# Side-chain changes in a minibinder against an Acetobacteraceae DUF3293 protein

The binder covered a patch of the target made of a helix, a strand near the C-terminus and their adjoining loops, with hydrophobic side chains in the middle and arginines around the rim. The target was a DUF3293 domain-containing protein from Acetobacteraceae, and the 87-residue minibinder met it mainly through its own third and fourth helices.

Target sequence: MNTVRPPSPAARSAYVRSLYRAPGLRVRIGRRPCGWPLPGRSIVLLSACNPAGVRLPDDVNAHRMGLLEDALRNVPHLLGEGRLGQWSEALFAAAMPLAPACRLARRFGQNAVVALRPGRAAFLVWLA

Starting binder: MKLTLDEVIELLEKKLGVEIDLDEKTKEKYKKEFDNAKNEGEQFGVINNLLLASAVKKFKKPEWAVYEAAKGMEKFLEAYDELEAKQ

Folding the sequences together gives this model.
């Protein structure tokens, strides 16, 4: 779990091509977010699902998301998803600074987070 | 964005106190990636990758390097917002 390997080129492409959304928020990498449903000027999209891009059973991912939500209990957040075709993955949109969000996502073995600022193109932050 | 990667590096080092510890060949690689970026989000991604590449040379623990690169990115974005607001 605590080892993060560089994602393959196909995996990197999937992150870039995905649609990310949560209530009141739609995001594509390279475009300005549509909507801003959380306070502050920094929203980060992060997940606990499928560490290192390795698909896990749904109930294991649900448990992992519960652990991440506990870590976010004092952070305004919304449940959302990242989707590419038939594939989807649960995530949280969290109103928090980028650096602590990256540290948290890395503890859950994630390859990347999505960084949002008002009026700016959304971008990926790679964690390996 | 209106800044070149060289100008981004200068801003980071001279005004924001973020040292970029990379050799010329590596900086040139990122400069080409930055120039080839199709939008501002890709440009931000290149900046973050540059910051991470520099941070991993400074820190033994990967999580610390990731945190420090993200702090640099936060500083850059704040400065860039201020710069554009004055335009």
């Amino acid at each position: 779990m605590n080892t993060v390997r560089p994602p393959s080129p196909a995996a990197r492409s999937a992150y870039v091509r995905s649609l990310y959304r949560a209530p009141g928020l739609r995001v594509r990498i390279g475009r300005r977010p549509c909507g801003w449903p959380l306070p502050g000027r920094s929203i980060v999209l992060l997940s606990a699902c499928n560490p290192a891009g390795v698909r896990l059973p749904d109930d294991v991912n649900a448990h992992r998301m519960g652990l991440l939500e506990d870590a976010l209990r004092n952070v305004p957040h919304l449940l959302g998803e990242g989707r590419l075709g038939q594939w989807s993955e649960a995530l949280f949109a969290a109103a928090m600074p980028l650096a602590p969000a990256c540290r948290l996502a890395r503890r859950f073995g994630q390859n990347a987070v999505v960084a949002l600022r008002p009026g700016r193109a959304a971008f990926l932050v790679w964690l390996a | 964005m209106k800044l070149t990667l060289d100008e981004v590096i200068e801003l980071l080092e001279k005004k924001l106190g973020v040292e970029i510890d990379l050799d010329e060949k590596t900086k040139e690689k990122y400069k080409k990636e930055f120039d080839n970026a199709k939008n501002e989000g890709e440009q931000f991604g290149v900046i973050n990758n540059l910051l991470l590449a520099s941070a991993v040379k400074k820190f033994k623990k990967p999580e610390w390097a990731v945190y420090e690169a993200a702090k640099g990115m936060e500083k850059f974005l704040e400065a860039y917002d201020e710069l554009e607001a004055k335009q």

All structures and binding effects here came from computer prediction, not measurement. Each mutant was made from and compared with the template, meaning the best design up to that point.

## 1. Ala70 to Leu, Glu74 to Val, Glu84 to Asp

In the starting binder, Ala70 sat against target Leu98, Ala99 and Cys102, Glu74 hydrogen-bonded to the backbone of target Leu98 and Ala99, and Glu84 paired with target Arg120. Computed binding went down sharply, leaving no reliable pose. Leucine may have crowded the target helix, and valine could not supply glutamate's hydrogen bonds.

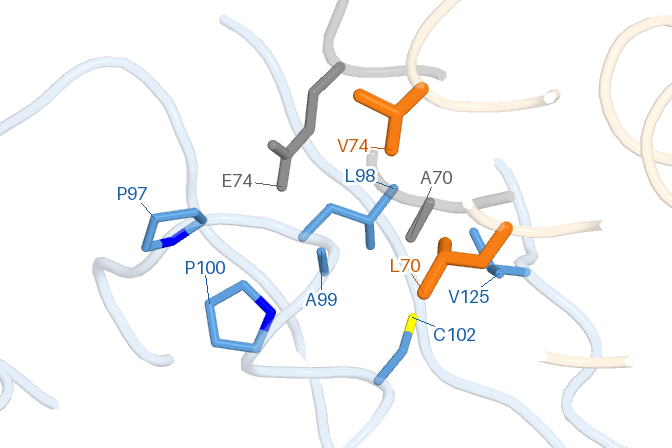
Ala70 to Leu and Glu74 to Val near target Leu98, Ala99 and Cys102, with old side chains gray, new ones orange and target residues blue. The close-ups each come from a single predicted structure, whose polar contacts are dashed; the description keeps to bonds found in a majority of the models.

## 2. Asn48 to Gln, Tyr67 to Ser, Asp81 to Lys

Binder Asn48 touched target Val125, Tyr67 covered target Ala99, Pro100 and Arg103, and Asp81 formed salt bridges with target Arg41, Arg117 and Arg120. The modelled interaction got much weaker, and the binder's placement became uncertain. Losing the ring and putting lysine among arginines were both plausible causes.

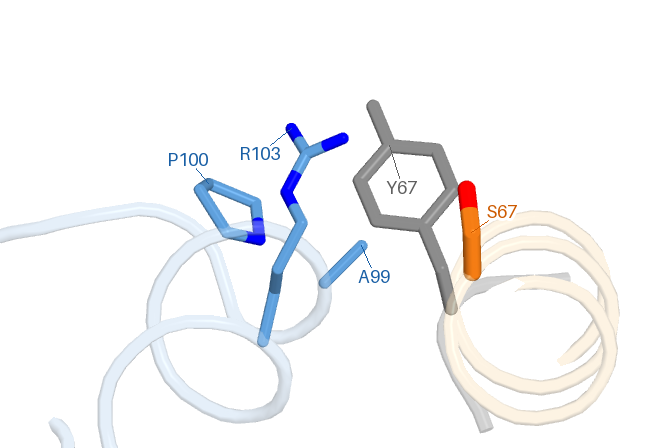
Tyr67 to Ser, overlaid on the template's pose, with target Ala99, Pro100 and Arg103.

## 3. Glu84 to Gln

Binder Glu84 made a salt bridge with target Arg120. With this change alone, computed binding went down. Gln84 had no lasting contact, and binder Asp81 lost its bridge to target Arg41, although binder Glu63 gained one to target Arg107. Since glutamine is about glutamate's size, the missing charge probably mattered.

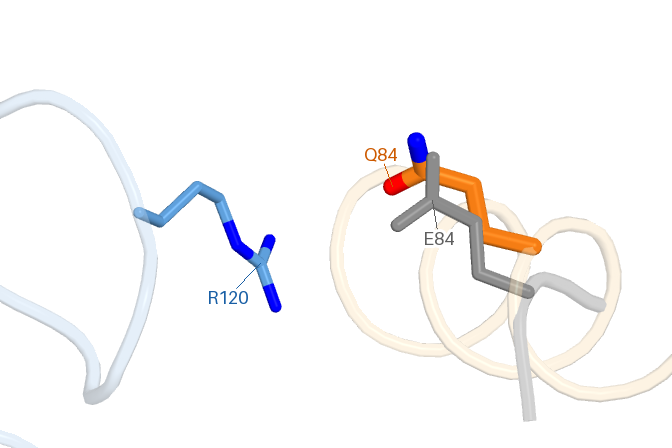
Glu84 to Gln beside target Arg120.

## 4. Ala70 to Thr

The methyl group of binder Ala70 nestled among target Leu98, Ala99 and Cys102. Threonine made the modelled interaction far weaker, with no dependable pose. The helices probably approached too closely for a larger, branched side chain, and threonine also favors helices less than alanine does.

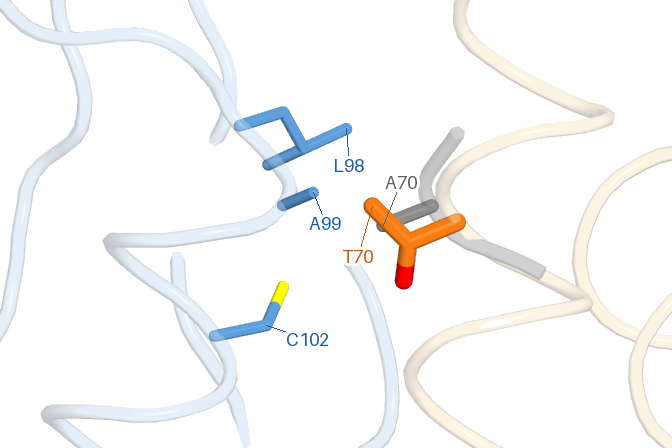
Ala70 to Thr among target Leu98, Ala99 and Cys102.

## 5. Gly41 to Ser, Glu74 to Asp, Leu77 to Ile

Binder Gly41 only grazed target Gly30 and Ala121 through Phe123. Glu74 bonded to the backbone of target Leu98 and Ala99, while Leu77 leaned on target Arg117 and Phe123. Computed binding went up, and this mutant became the template.

Ser41 hydrogen-bonded to the backbone of target Gly30 and Ala122, Asp74 paired with target Arg117, and Ser41 and Ile77 both touched target Phe123. Binder Asn48 gained a bond to the backbone of target Trp126, while Asp81 lost target Arg117. The new hydrogen bonds may have helped, but no change was isolated.

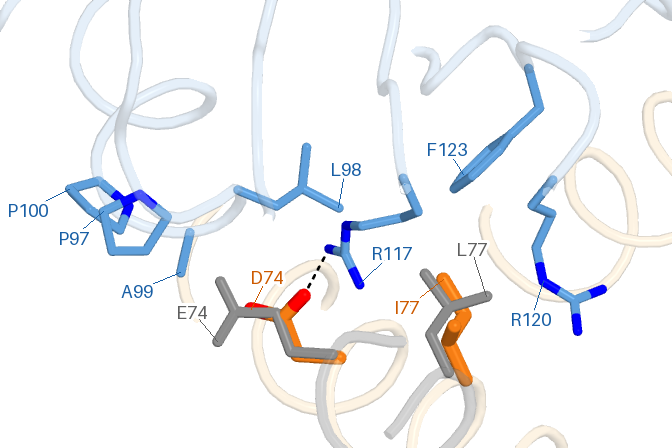
Glu74 to Asp and Leu77 to Ile, with target Leu98, Ala99, Arg117 and Phe123.

## 6. Val66 to Leu, Tyr67 to Asp

Binder Val66 fitted between target Cys102, Arg106 and Leu127, and Tyr67 lay over target Ala99, Pro100 and Arg103. Computed binding dropped steeply, and no trustworthy pose emerged. Lengthening one side chain and removing its neighbor's ring probably spoiled the fit along the target helix.

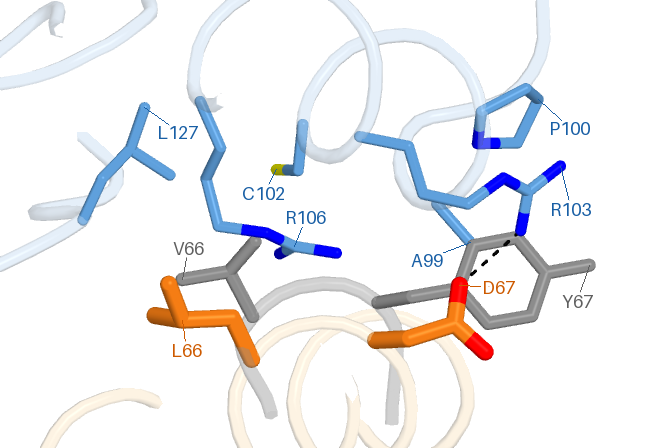
Val66 to Leu and Tyr67 to Asp, facing target Pro100, Cys102, Arg103 and Leu127.

## 7. Phe44 to Met, Pro62 to Tyr

Binder Phe44 rested on target Arg120 and Phe123, and Pro62 on target Val4. The modelled interaction became much weaker. Met44 kept only target Phe123, Tyr62 reached target Ala128, and the binder's hydrogen bonds to target Gly30 and Trp126 disappeared. Flexible methionine may have replaced the ring poorly, or losing proline may have altered the fourth helix.

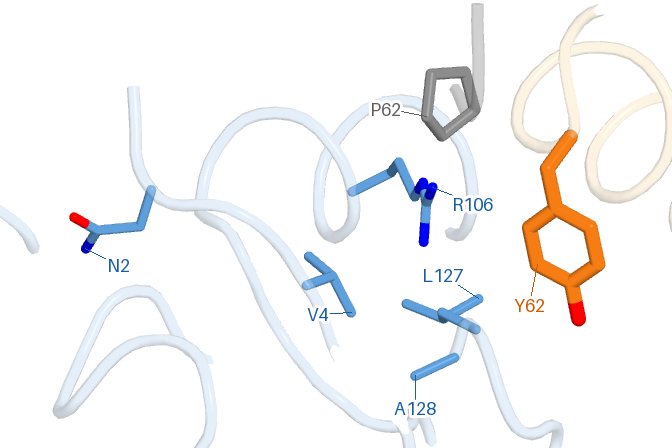
Pro62 to Tyr near target Val4, Arg106 and Ala128.

## 8. Glu40 to Leu, Phe44 to Ile

Binder Glu40 formed a salt bridge with target Arg120, and Phe44 touched that arginine and target Phe123. Computed binding fell a long way, and the binder could not be placed reliably. Removing both a countercharge and an aromatic face likely undermined the hold around that arginine.

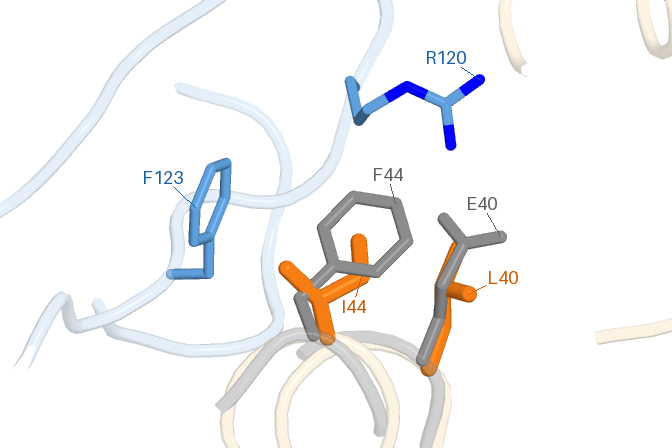
Glu40 to Leu and Phe44 to Ile, superimposed on the template's pose, with target Arg120 and Phe123.

## 9. Phe44 to Val, Val66 to Ile

Binder Phe44 contacted target Arg120 and Phe123, while Val66 contacted target Cys102, Arg106 and Leu127. The result was a far weaker modelled interaction with no settled pose. Both replacements were hydrophobic, which suggested that size and shape mattered at one or both sites.

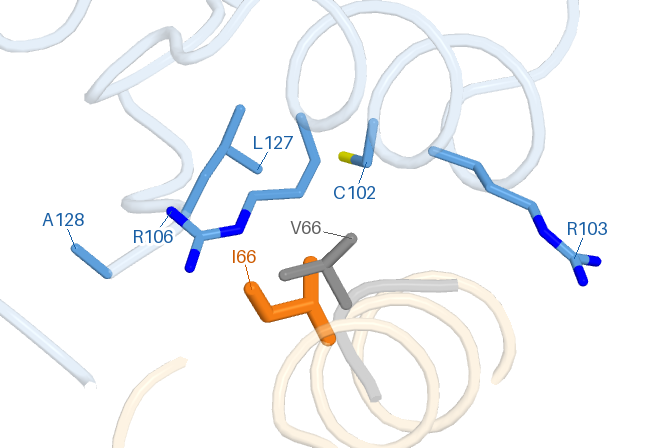
Val66 to Ile between target Cys102, Arg106 and Leu127.

## 10. Asp74 to Glu

In the template, Asp74 paired with target Arg117. Returning to glutamate made the modelled interaction stronger, giving a new template that retained Ser41 and Ile77. Glu74 lay against target Leu98 and Ala99 and hydrogen-bonded to their backbone. Its extra methylene probably let the carboxylate reach the start of the target helix, where exposed backbone NH groups welcome a negative charge.

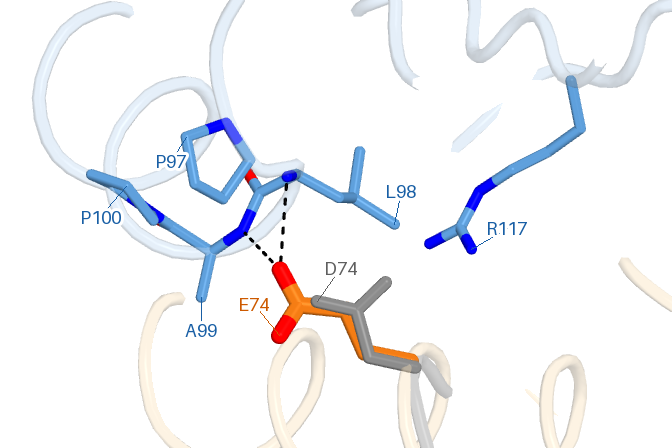
Asp74 to Glu, with target Leu98, Ala99 and Arg117.

## 11. Phe44 to Leu, Tyr67 to Asp

The ring of binder Phe44 met target Arg120 and Phe123, and that of Tyr67 met target Ala99, Pro100 and Arg103. Computed binding went down heavily. Leu44 retained only target Phe123, and Asp67 only target Arg103, now with a salt bridge. That charge pair apparently could not make up for the lost packing.

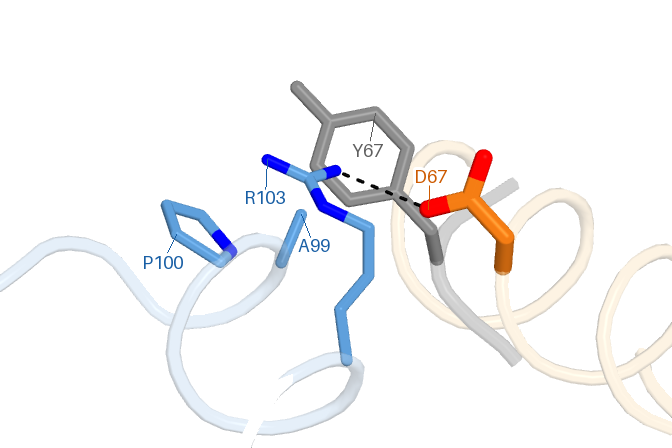
Tyr67 to Asp beside target Ala99, Pro100 and Arg103.

## 12. Ser41 to Trp, Pro62 to Thr, Glu63 to Gln

Binder Ser41 bonded to the backbone of target Ala122 and touched target Phe123. Pro62 contacted target Asn2, Thr3 and Arg106, and Glu63 touched that arginine while pairing with target Arg103 and Arg107. The modelled interaction weakened greatly, leaving the pose unresolved. Tryptophan may have been too bulky, and neutralizing Glu63 may have added to the cost.

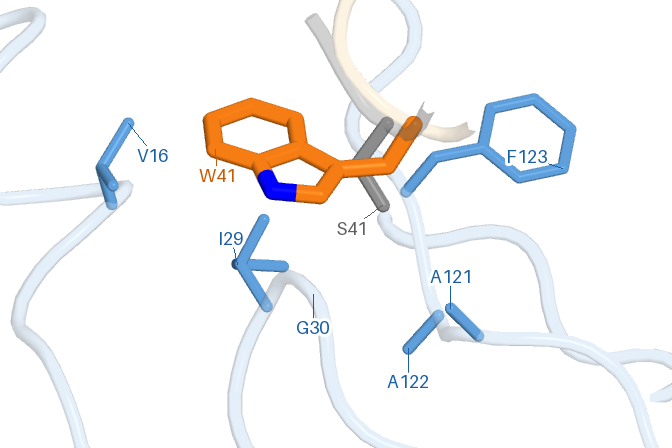
Ser41 to Trp near target Gly30, Ala122 and Phe123.

## 13. Ser41 to Gly, Gly45 to Thr

Binder Ser41 held the backbone of target Ala122 and touched target Phe123, whereas Gly45 had no persistent contact. Computed binding rose, and both changes entered the template.

Thr45 hydrogen-bonded to the backbone of target Leu124, Gly41 merely brushed the target, and binder Asn48 lost its bond to target Trp126. Threonine's hydroxyl plausibly suited exposed backbone on the target strand, although the two changes were not separated.

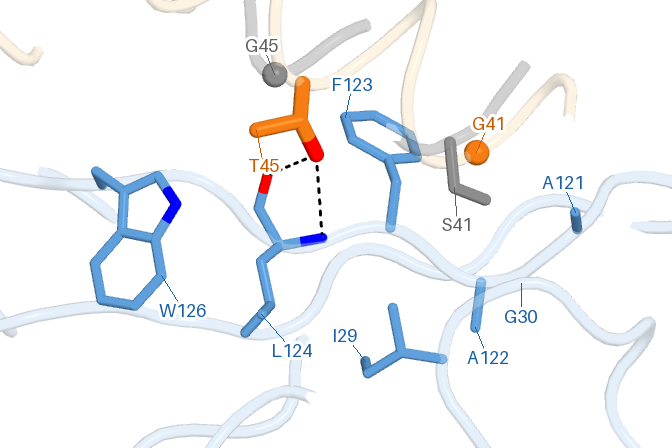
Ser41 to Gly and Gly45 to Thr along target Ala122, Phe123 and Leu124.

## 14. Thr45 to Tyr, Val66 to Trp, Tyr80 to Glu

Binder Thr45 bonded to target Leu124, Val66 sat among target Cys102, Arg106 and Leu127, and Tyr80 lay against target Arg120. This mutant's computed binding was far lower. Tyr45 touched target Arg12 and Leu124 without the hydrogen bond, Trp66 kept only target Arg106, and Glu80 paired with target Arg120. The large rings probably fitted poorly where compact residues had been.

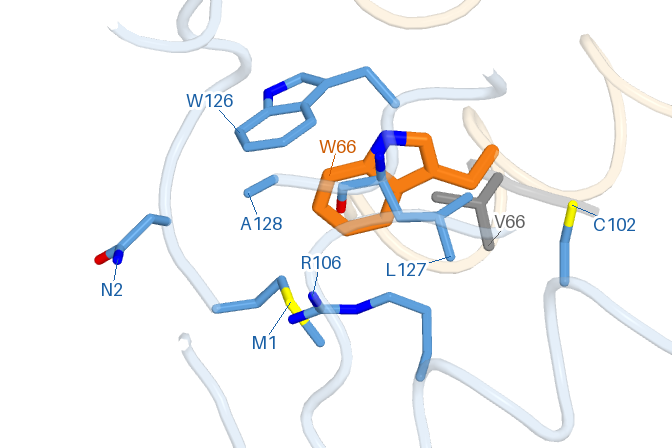
Val66 to Trp, with target Cys102, Arg106 and Leu127.

## 15. Asn39 to Tyr, Glu63 to Leu, Tyr67 to Asp

Binder Asn39 skimmed target Gly30, Glu63 touched target Arg106 and Arg107, and Tyr67 spanned target Ala99, Pro100 and Arg103. The modelled interaction got much weaker. Tyr39 settled against target Gly30, Leu63 kept only target Arg106, and Asp67 bridged to target Arg103. The binder also lost contacts with target Leu98, Ala99 and Pro100, suggesting a looser fit at the start of that helix.

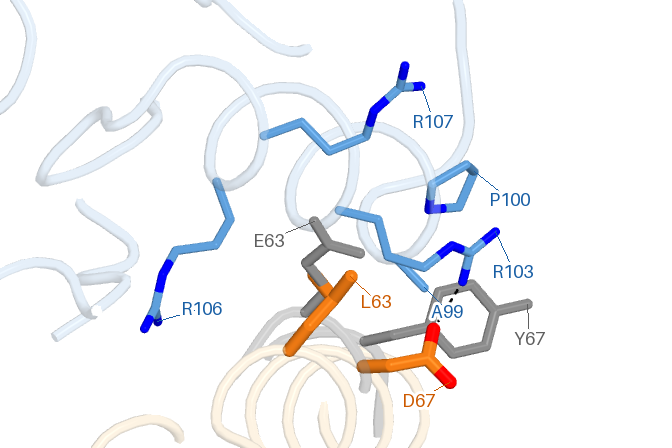
Glu63 to Leu and Tyr67 to Asp, opposite target Arg103, Arg106 and Arg107.

## 16. Phe44 to Val, Thr45 to Ser, Tyr67 to Ala

Binder Phe44 pressed on target Arg120 and Phe123, Thr45 bonded to target Leu124, and Tyr67 covered target Ala99, Pro100 and Arg103. Computed binding went far down, with no credible pose. Serine retained a hydroxyl, so losing the rings seemed the likelier cause.

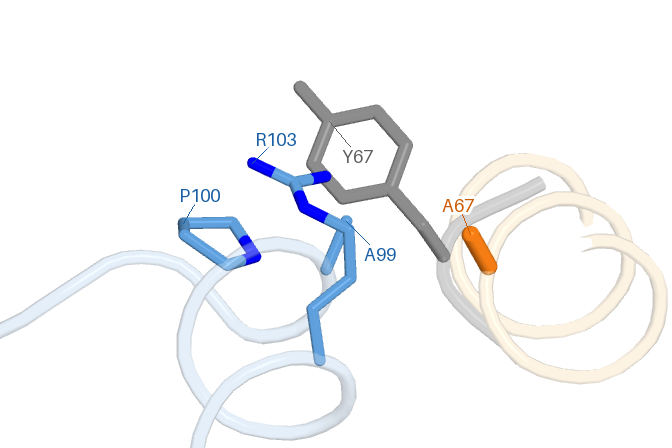
Tyr67 to Ala next to target Ala99, Pro100 and Arg103.

## 17. Phe44 to Ile, Tyr67 to Asp, Lys71 to Asp

Binder Phe44 adjoined target Arg120 and Phe123, Tyr67 lay across target Ala99, Pro100 and Arg103, and Lys71 touched target Ala99. The modelled interaction weakened sharply, and the pose was too uncertain to interpret. Aspartates probably offered too little nonpolar surface and may have destabilized the binder helix, compounding the loss of Phe44.

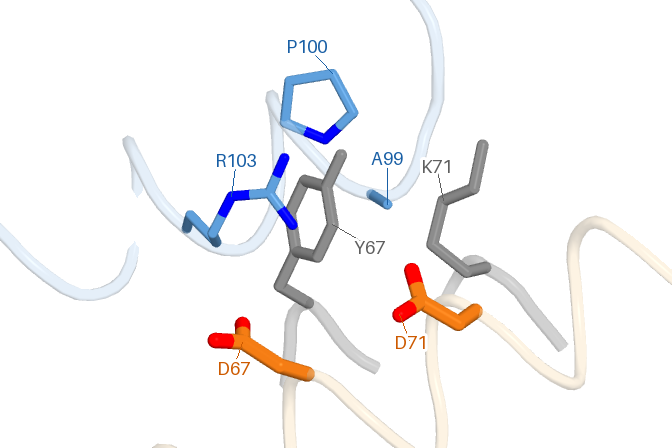
Tyr67 to Asp and Lys71 to Asp, with target Ala99, Pro100 and Arg103.

## 18. Val66 to Arg, Ala70 to Thr

Binder Val66 touched target Cys102, Arg106 and Leu127, and Ala70 touched target Leu98, Ala99 and Cys102. Computed binding fell steeply and the binder shifted. Arg66 bonded to the backbone of target Leu127 but sat close to target Arg106, Thr70 made only glancing contact, and Thr45 lost its bond to target Leu124. Charge repulsion may have contributed, though Thr70 alone had caused a large drop in mutant 4.

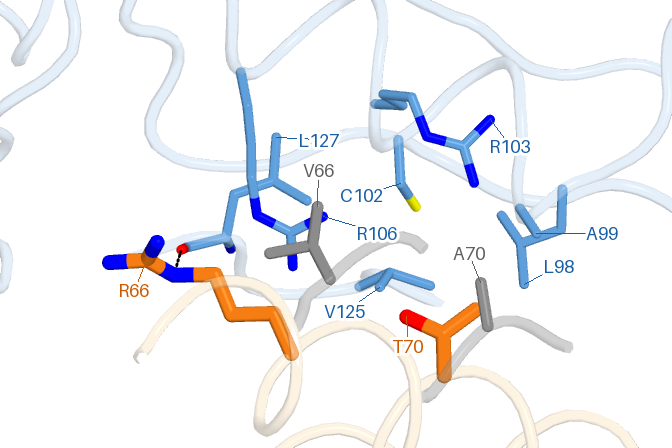
Val66 to Arg and Ala70 to Thr near target Leu98, Cys102, Arg106 and Leu127.

## 19. Asn39 to Val, Tyr67 to Arg, Asp81 to His

Binder Asn39 lightly touched target Gly30, Tyr67 rested on target Ala99, Pro100 and Arg103, and Asp81 paired with target Arg120. The modelled interaction was far weaker, and no convincing pose remained. Adding a positive charge and removing a negative one probably suited this arginine-rich surface poorly.

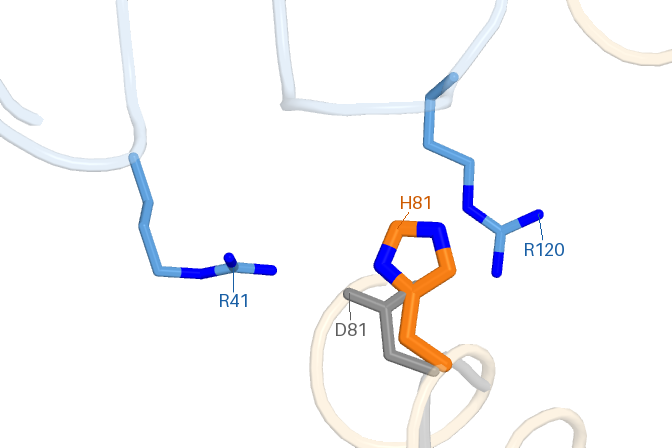
Asp81 to His, overlaid on the template's pose, with target Arg41 and Arg120.

## What this target wants from a binder

The best design overall was mutant 13: MKLTLDEVIELLEKKLGVEIDLDEKTKEKYKKEFDNAKNEGEQFTVINNLLLASAVKKFKKPEWAVYEAAKGMEKFIEAYDELEAKQ

It differed from the start by Gly45 to Thr and Leu77 to Ile, since positions 41 and 74 had reverted. Its computed binding was far higher than the start's, and its interface was predicted with confidence.

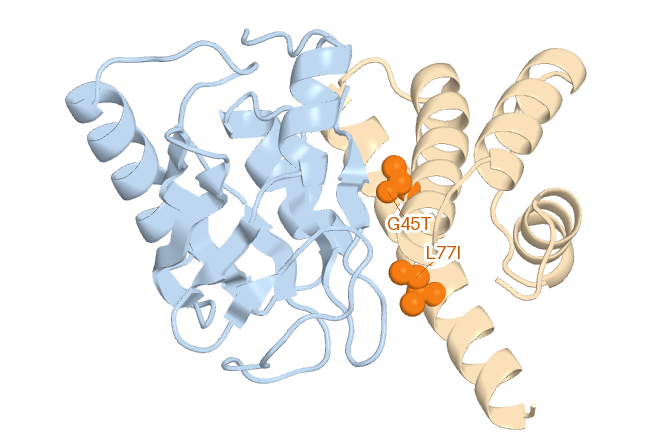
The final complex, with the target pale blue, the binder pale orange and side chains differing from the start as orange spheres.

The clearest lessons came from single changes. The predictions favored a small alanine at binder position 70 against the target helix, glutamate over aspartate at 74 to reach the backbone of target Leu98 and Ala99, and a charged Glu84 facing target Arg120.

Along the target strand, they favored a binder with Thr45 bonding to target Leu124, and Phe44, Met73 and Ile77 gathered around target Phe123. Binder Val66 and Tyr67 covered the target helix, while Glu40, Tyr80 and Asp81 helped surround target Arg120. Every mutant replacing Phe44, Val66 or Tyr67 had much lower computed binding, though none of these was changed alone.

Overall, the predictions favored closely fitted nonpolar side chains, hydrogen bonds to exposed target backbone and acids facing the rim arginines. They argued against bulk at binder positions 41, 45, 66 and 70, against new positive charges near those arginines, and against trading aromatic packing for a salt bridge.